Side-chain swaps in a minibinder against ArcA

The target was the response regulatory domain of Escherichia coli aerobic respiration control protein ArcA.

Target sequence: HILIVEDELVTRNTLKSIFEAEGYDVFEATDGAEMHQILSEYDINLVIMDINLPGKNGLLLARELREQANVALMFLTGRDNEVDKILGLEIGADDYITKPFNPRELTIRARNLL

Starting binder sequence: SKTDVMYGVHVAYEEAKYLTRQYIKDEAIKEEVLRKARKIFNKYARKVMKEDDYDKQVEYLEKAVAEFLKVYEEGLRAQ

Modelled complex:
């Protein structure tokens, strides 16, 4: 089970389509409240999270995730967001990928975390 | 496949945002072009997701790019 936390429809639906084509069950959240609800209801193995979510900072949500569940975490980062990569690794993210992502790289990195 | 076309929409939208941020310098015009780009790409992404015909899916991607370019070029001229 994979949870995608992303507010942008194009990105979220592209990720969903890629992972469903690979045979994964995919859950979606657009913010931290939806993320917490899904984590409480379902057994999630990997969270893919955009660092730049509206409202609560994605890095803060990742820290909350680490306290709530033992799940793998991959960040999505923007093209010019090198500082966020470093901070993500300090929070204990397992991996990251830069947008626009390569679908093969994305699925290989996700498989390695599962 | 539909996944391939959705990936194309993702790449095009990321490139649209990059071009706007790099070459439109007026902040008000930049924000308006970014806002319009988001609406355009969301509209056509929804159409791709609901469409079963591959040729029509590709047509929607092409329309999204064409609509964005019109908005982008108008933004460039306005600054």
């Amino acid at each position: 089970h994979i949870l995608i936390v992303e507010d942008e429809l194009v990105t979220r639906n592209t990720l969903k389509s890629i992972f469903e084509a690979e045979g994964y069950d995919v859950f979606e959240a657009t913010d931290g409240a939806e993320m917490h609800q899904i984590l409480s209801e379902y057994d999630i193995n990997l969270v893919i999270m955009d660092i730049n979510l509206p409202g609560k900072n994605g890095l803060l949500l990742a820290r909350e995730l680490r306290e709530q569940a033992n799940v793998a975490l991959m960040f999505l980062t923007g093209r010019d967001n090198e500082v966020d990569k470093i901070l993500g690794l300090e929070i204990g993210a397992d991996d990251y990928i830069t947008k626009p992502f390569n679908p093969r790289e994305l699925t290989i990195r996700a498989r390695n975390l599962l | 496949s539909k996944t391939d076309v959705m990936y194309g929409v993702h790449v095009a939208y990321e490139e649209a945002k990059y071009l706007t941020r790099q070459y439109i310098k007026d902040e008000a015009i930049k924000e308006e072009v970014l806002r319009k780009a988001r609406k355009i790409f969301n509209k056509y992404a929804r159409k791709v997701m609901k469409e079963d015909d591959y040729d029509k899916q590709v047509e929607y991607l092409e329309k999204a790019v064409a609509e964005f370019l019109k908005v982008y070029e108008e933004g460039l001229r306005a600054q």

All structures and outcomes below were computed, and none was measured in an experiment.

1. The first variant changed the binder's glutamate 14 to tryptophan, tyrosine 18 to glutamine and arginine 38 to asparagine. Glu14 had rested on target Lys99 and Pro100, near the like-charged Glu8; Tyr18 had touched target Arg79, and Arg38 had formed salt bridges with target Asp7 and Glu8. The swaps were predicted to impair binding severely against the starting baseline. No reliable pose emerged, possibly because the salt bridges were lost or tryptophan did not fit.

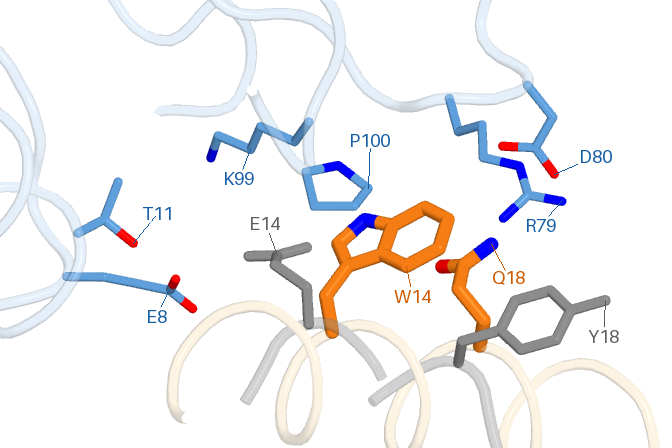
Glutamate 14 to tryptophan and tyrosine 18 to glutamine, old side chains gray and new orange, with target Glu8, Arg79, Lys99 and Pro100 in blue. Only one of the repeated predictions is pictured each time, with dashes for its possible hydrogen bonds; the description keeps to bonds found in a majority of the models.

2. Next came threonine 3 to glutamine, glutamate 14 to lysine and glutamate 15 to aspartate, all in the binder's first helix. Thr3 had hydrogen-bonded to target Ser17 and touched Ile18, Glu14 had lain against target Lys99, and Glu15 had paired with target Arg79. A large impairment of binding was predicted, and the baseline stood. The binder's placement was uncertain; lysine may have repelled target Lys99, or aspartate fallen short of Arg79.

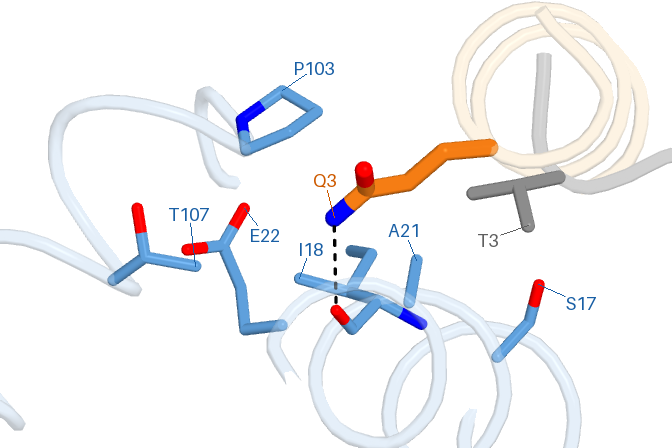
Threonine 3 to glutamine, with target Ser17 and Ile18.

3. This variant combined histidine 10 to phenylalanine, arginine 46 to lysine and glutamine 57 to methionine. His10 had nestled against target Thr14 and the Lys99–Phe101 loop, hydrogen-bonding to the Phe101 backbone. Arg46 had touched target Leu9, while Gln57 had no lasting contact. Binding was predicted to be greatly impaired, so nothing was kept. With no trustworthy pose, contacts could not explain why.

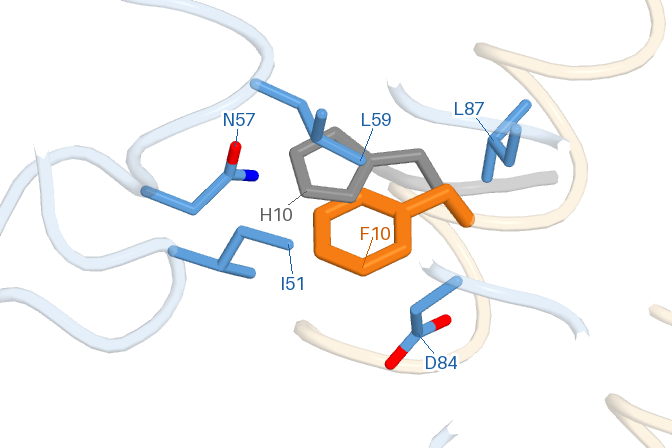
Histidine 10 to phenylalanine, the old binder overlaid on the new pose, with target Ile51, Leu59 and Leu87.

4. The swaps were methionine 6 to threonine, glutamate 14 to tryptophan and asparagine 42 to tryptophan. Met6 had contacted target Asn13 and Thr14, Glu14 had met target Lys99 and Pro100, and Asn42 had grazed target Leu9 and Val10. Together they were predicted to impair binding sharply and were dropped. The complex could not be modelled confidently, perhaps because two bulky rings crowded the interface.

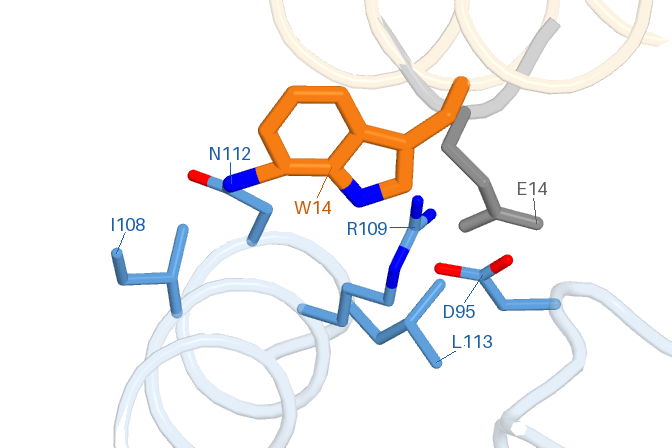
Glutamate 14 to tryptophan, the old binder overlaid on the new pose, with target Ile108, Arg109 and Asn112.

5. Tyrosine 7 went to glutamate, histidine 10 to tryptophan and glutamate 15 to tyrosine. Tyr7 and His10 had each hydrogen-bonded to the backbone of target Phe101, and Glu15 had paired with target Arg79. The prediction was for heavily impaired binding, leaving the baseline unchanged. No dependable pose was found, plausibly because three polar anchors were replaced at once.

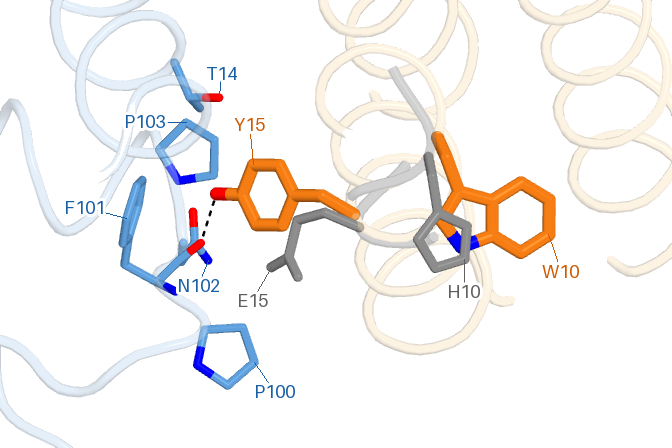
Glutamate 15 to tyrosine and histidine 10 to tryptophan, the old binder overlaid on the new pose, with target Pro100 and Phe101.

6. This variant took asparagine 42 to aspartate, glutamine 57 to methionine and arginine 77 to lysine. Asn42, in the second helix, had brushed target Leu9 and Val10; the other two, in the third, had no persistent contacts. The set was predicted to improve binding and became the baseline. The new residues added no contacts, but binder Arg38 now hydrogen-bonded to the backbone of target Asp7 and leaned on Glu8. Asp42, one helical turn from Arg38, may have helped orient it.

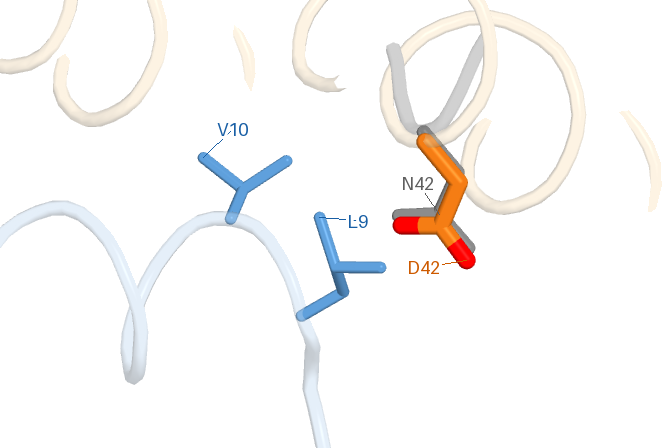
Asparagine 42 to aspartate, with target Leu9 and Val10.

7. Histidine 10 to phenylalanine was tried with glutamine 22 to arginine and lysine 39 to alanine. Only His10 had consistently engaged the target, at Thr14 and the Lys99–Phe101 loop. Binding was predicted to improve slightly, and all three swaps were carried forward. Phe10 lost the backbone hydrogen bond but kept the packing and reached target Thr11, while binder Tyr7 met target Thr14. Extra packing may have offset the missing bond. Phenylalanine was thus tolerated here, despite variant 3.

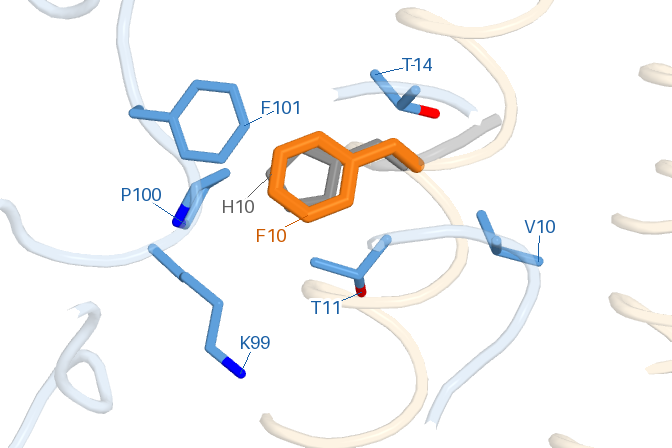
Histidine 10 to phenylalanine, with target Thr11, Thr14 and Phe101.

8. The next swaps were phenylalanine 10 to histidine, tyrosine 18 to phenylalanine and alanine 78 to glutamine. Phe10 had sat among target Thr11, Thr14 and the loop, Tyr18 had touched target Arg79, and Ala78 had no regular partner. These were predicted to impair binding and were set aside. His10 regained its hydrogen bond and Phe18 contacted target Arg79 and Asp80, but position 10 left target Thr11 and binder Tyr7 left target Thr14. That lost packing, or the missing tyrosine hydroxyl, may have mattered.

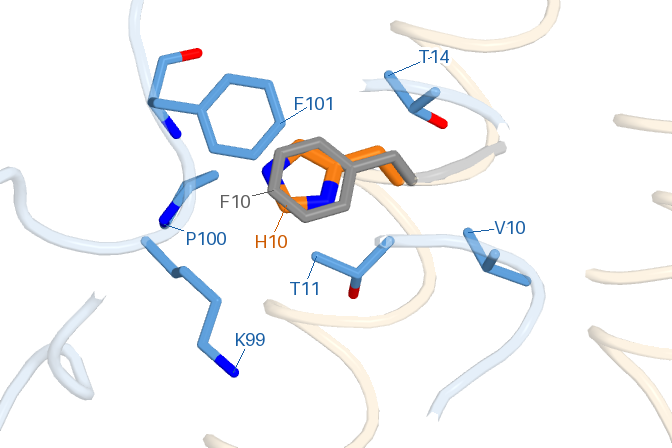
Phenylalanine 10 to histidine, with target Thr11, Thr14 and Phe101.

9. Valine 9 went to phenylalanine, phenylalanine 10 to histidine and alanine 45 to phenylalanine. Val9 had rested on target Val10, Phe10 had met target Thr11, Thr14 and the loop, and Ala45 had scarcely reached target Leu9 and Val10. Improved binding was predicted, making this the baseline. Phe45 covered target Leu9, Val10 and Asn13, and His10 again hydrogen-bonded to target Phe101. Binder Met6, Tyr7 and Asp42 gained packing against target Ser17, Phe101 and Leu9, respectively, although Phe9 only skimmed target Val10 and binder Tyr13 left it. Burial of the hydrophobic patch by Phe45 seemed a likely contributor, but that swap was never isolated.

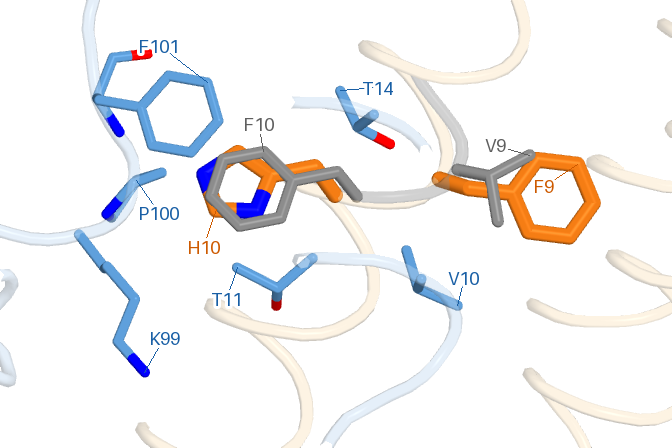
Phenylalanine 10 to histidine and valine 9 to phenylalanine, with target Val10, Thr14 and Phe101.

10. This variant changed threonine 3 to tyrosine, tyrosine 18 to glutamate and phenylalanine 41 to tryptophan. Thr3 had hydrogen-bonded to target Ser17, Tyr18 had lain against target Arg79, and Phe41 had grazed target Val10. It was predicted to impair binding severely and was discarded. Glu18 formed a salt bridge with target Arg79, Trp41 pressed on target Val10, and Tyr3 met target Ile18 and Pro103. However, hydrogen bonds to target Ser17 and Thr14 disappeared, and binder Tyr7 and His10 lost some packing, suggesting that larger rings unseated the first helix.

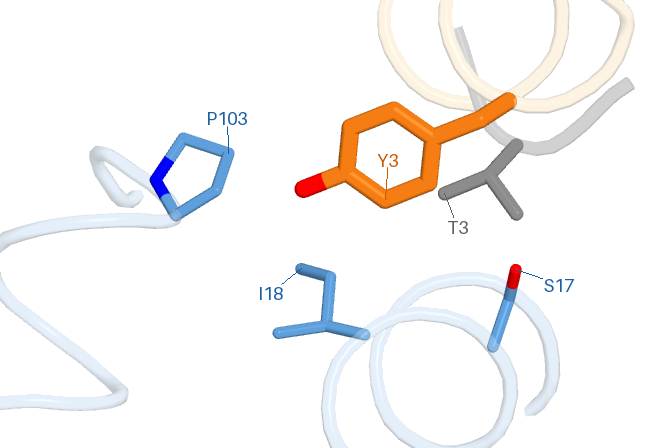
Threonine 3 to tyrosine, with target Ser17, Ile18 and Pro103.

11. Glutamate 15 to tryptophan came with aspartate 42 to methionine and methionine 49 to glutamate. The old residues had engaged target Arg79, Leu9 and Asn13, respectively. Binding was predicted to be strongly impaired, and the baseline held. The pose was too uncertain to interpret, though losing the salt bridge to target Arg79 was one possible cause.

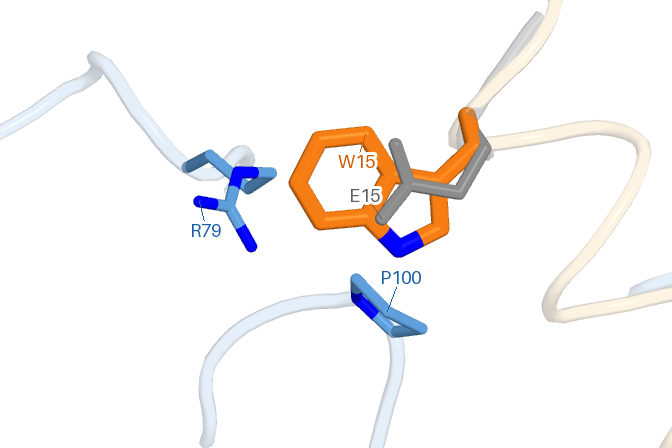
Glutamate 15 to tryptophan, with target Arg79 and Pro100.

12. The swaps were threonine 3 to serine, histidine 10 to phenylalanine and phenylalanine 45 to leucine. Thr3 and His10 had hydrogen-bonded to target Ser17 and Phe101, and Phe45 had spanned target Leu9, Val10 and Asn13. They were predicted to impair binding greatly, so none was retained. Both hydrogen bonds vanished: Ser3 hardly met target Ser17, while Phe10 again reached target Thr11. Leu45 missed target Asn13. Since Phe10 had been tolerated in variant 7, the smaller side chains at 3 and 45 were plausible causes.

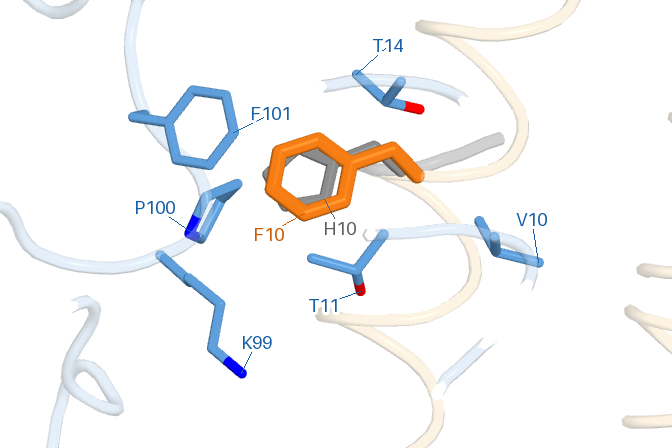
Histidine 10 to phenylalanine, with target Thr11, Lys99 and Phe101.

13. Tyrosine 13 went to arginine, glutamate 15 to tryptophan and methionine 49 to asparagine. Tyr13 had hydrogen-bonded to target Glu8, Glu15 had paired with target Arg79, and Met49 had touched target Asn13. A severe impairment of binding was predicted, and the baseline stayed. As in every variant replacing Glu15, no convincing pose emerged, which pointed to its salt bridge without isolating it.

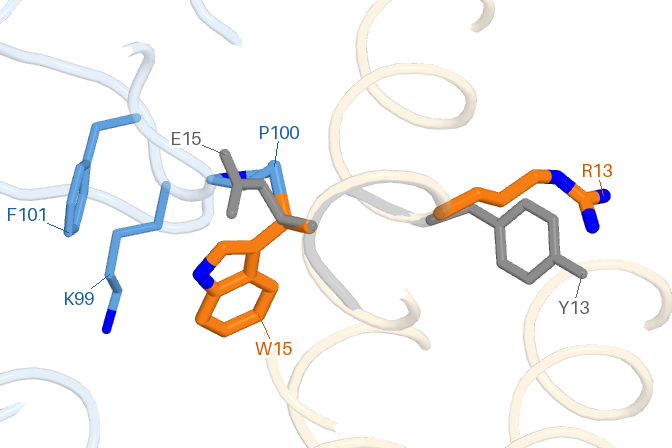
Glutamate 15 to tryptophan and tyrosine 13 to arginine, the old binder overlaid on the new pose, with target Lys99, Pro100 and Phe101.

14. This variant took threonine 3 to isoleucine, methionine 6 to isoleucine and methionine 49 to glutamine. Thr3 had contacted target Ser17 and Ile18, and both methionines target Asn13. Met6 had also touched target Ser17 and made a backbone hydrogen bond to Thr14. The combination was predicted to impair binding and was not kept. Ile3 merely brushed target Ser17 and Ala21, Ile6 leaned on target Thr14, and Gln49 grazed target Leu9 and Asn13. Lost hydrogen bonds and looser packing along this target helix probably contributed.

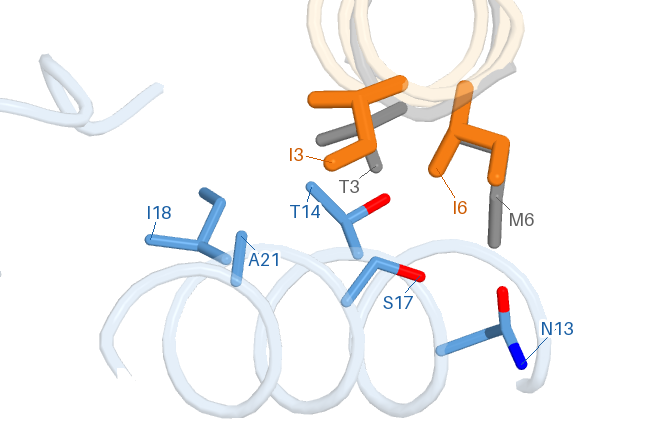
Methionine 6 to isoleucine and threonine 3 to isoleucine, with target Asn13, Thr14 and Ser17.

15. Methionine 6 to leucine was combined with phenylalanine 41 to methionine and arginine 46 to glutamate. Met6 had lain across target Asn13 and Ser17, Phe41 had skimmed target Val10, and Arg46 had touched target Leu9. Binding was predicted to be impaired, and the baseline remained. Met41 and Glu46 preserved the old contacts, but Leu6 kept only the backbone hydrogen bond to target Thr14. Leucine may have lacked methionine's reach, although the charge reversal could also have counted.

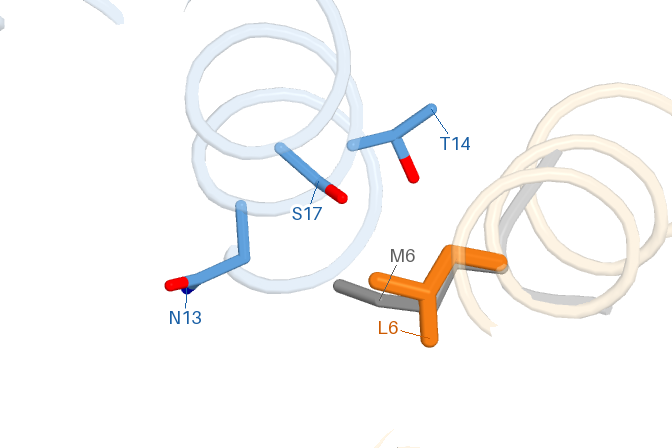
Methionine 6 to leucine, with target Asn13, Thr14 and Ser17.

Variant 9 was the best overall, with a confidently modelled interface and binding predicted to improve greatly over the start. It carried Phe9, Arg22, Ala39, Asp42, Phe45, Met57 and Lys77 as new residues.

Final binder sequence: SKTDVMYGFHVAYEEAKYLTRRYIKDEAIKEEVLRKARAIFDKYFRKVMKEDDYDKMVEYLEKAVAEFLKVYEEGLKAQ

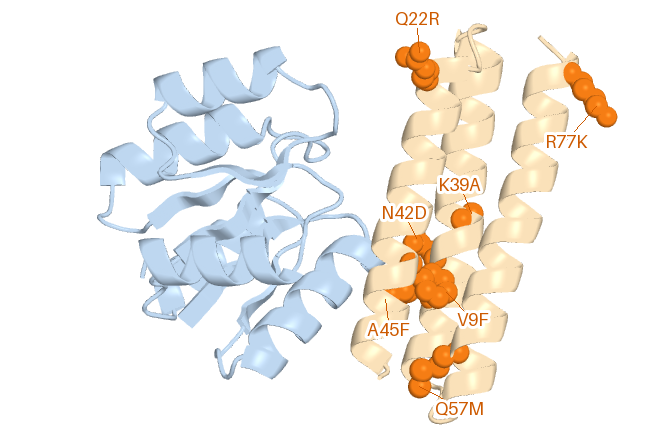
The final complex, target pale blue and binder pale orange, with side chains that differ from the start as orange spheres.

The predictions favored a binder whose first helix offered threonine at 3 and flexible methionine at 6 to the target helix around Ser17, with rings at 7 and 10 against the target loop around Phe101. Tyr7 and His10 hydrogen-bonded to that backbone, though phenylalanine at 10 also served in one setting. Complementary polar groups were favored too: Glu15 for target Arg79, Arg38 for target Asp7, and Tyr13 and Lys17 for target Glu8. On the second helix, the preferred design had Asp42 and a large aromatic at 45 over target Leu9 and Val10. Because swaps always came in groups, these preferences remained inferences. The predictions disfavored variants that replaced Thr3, Met6, Glu15, Tyr18 or Met49, or put tryptophan or lysine at 14.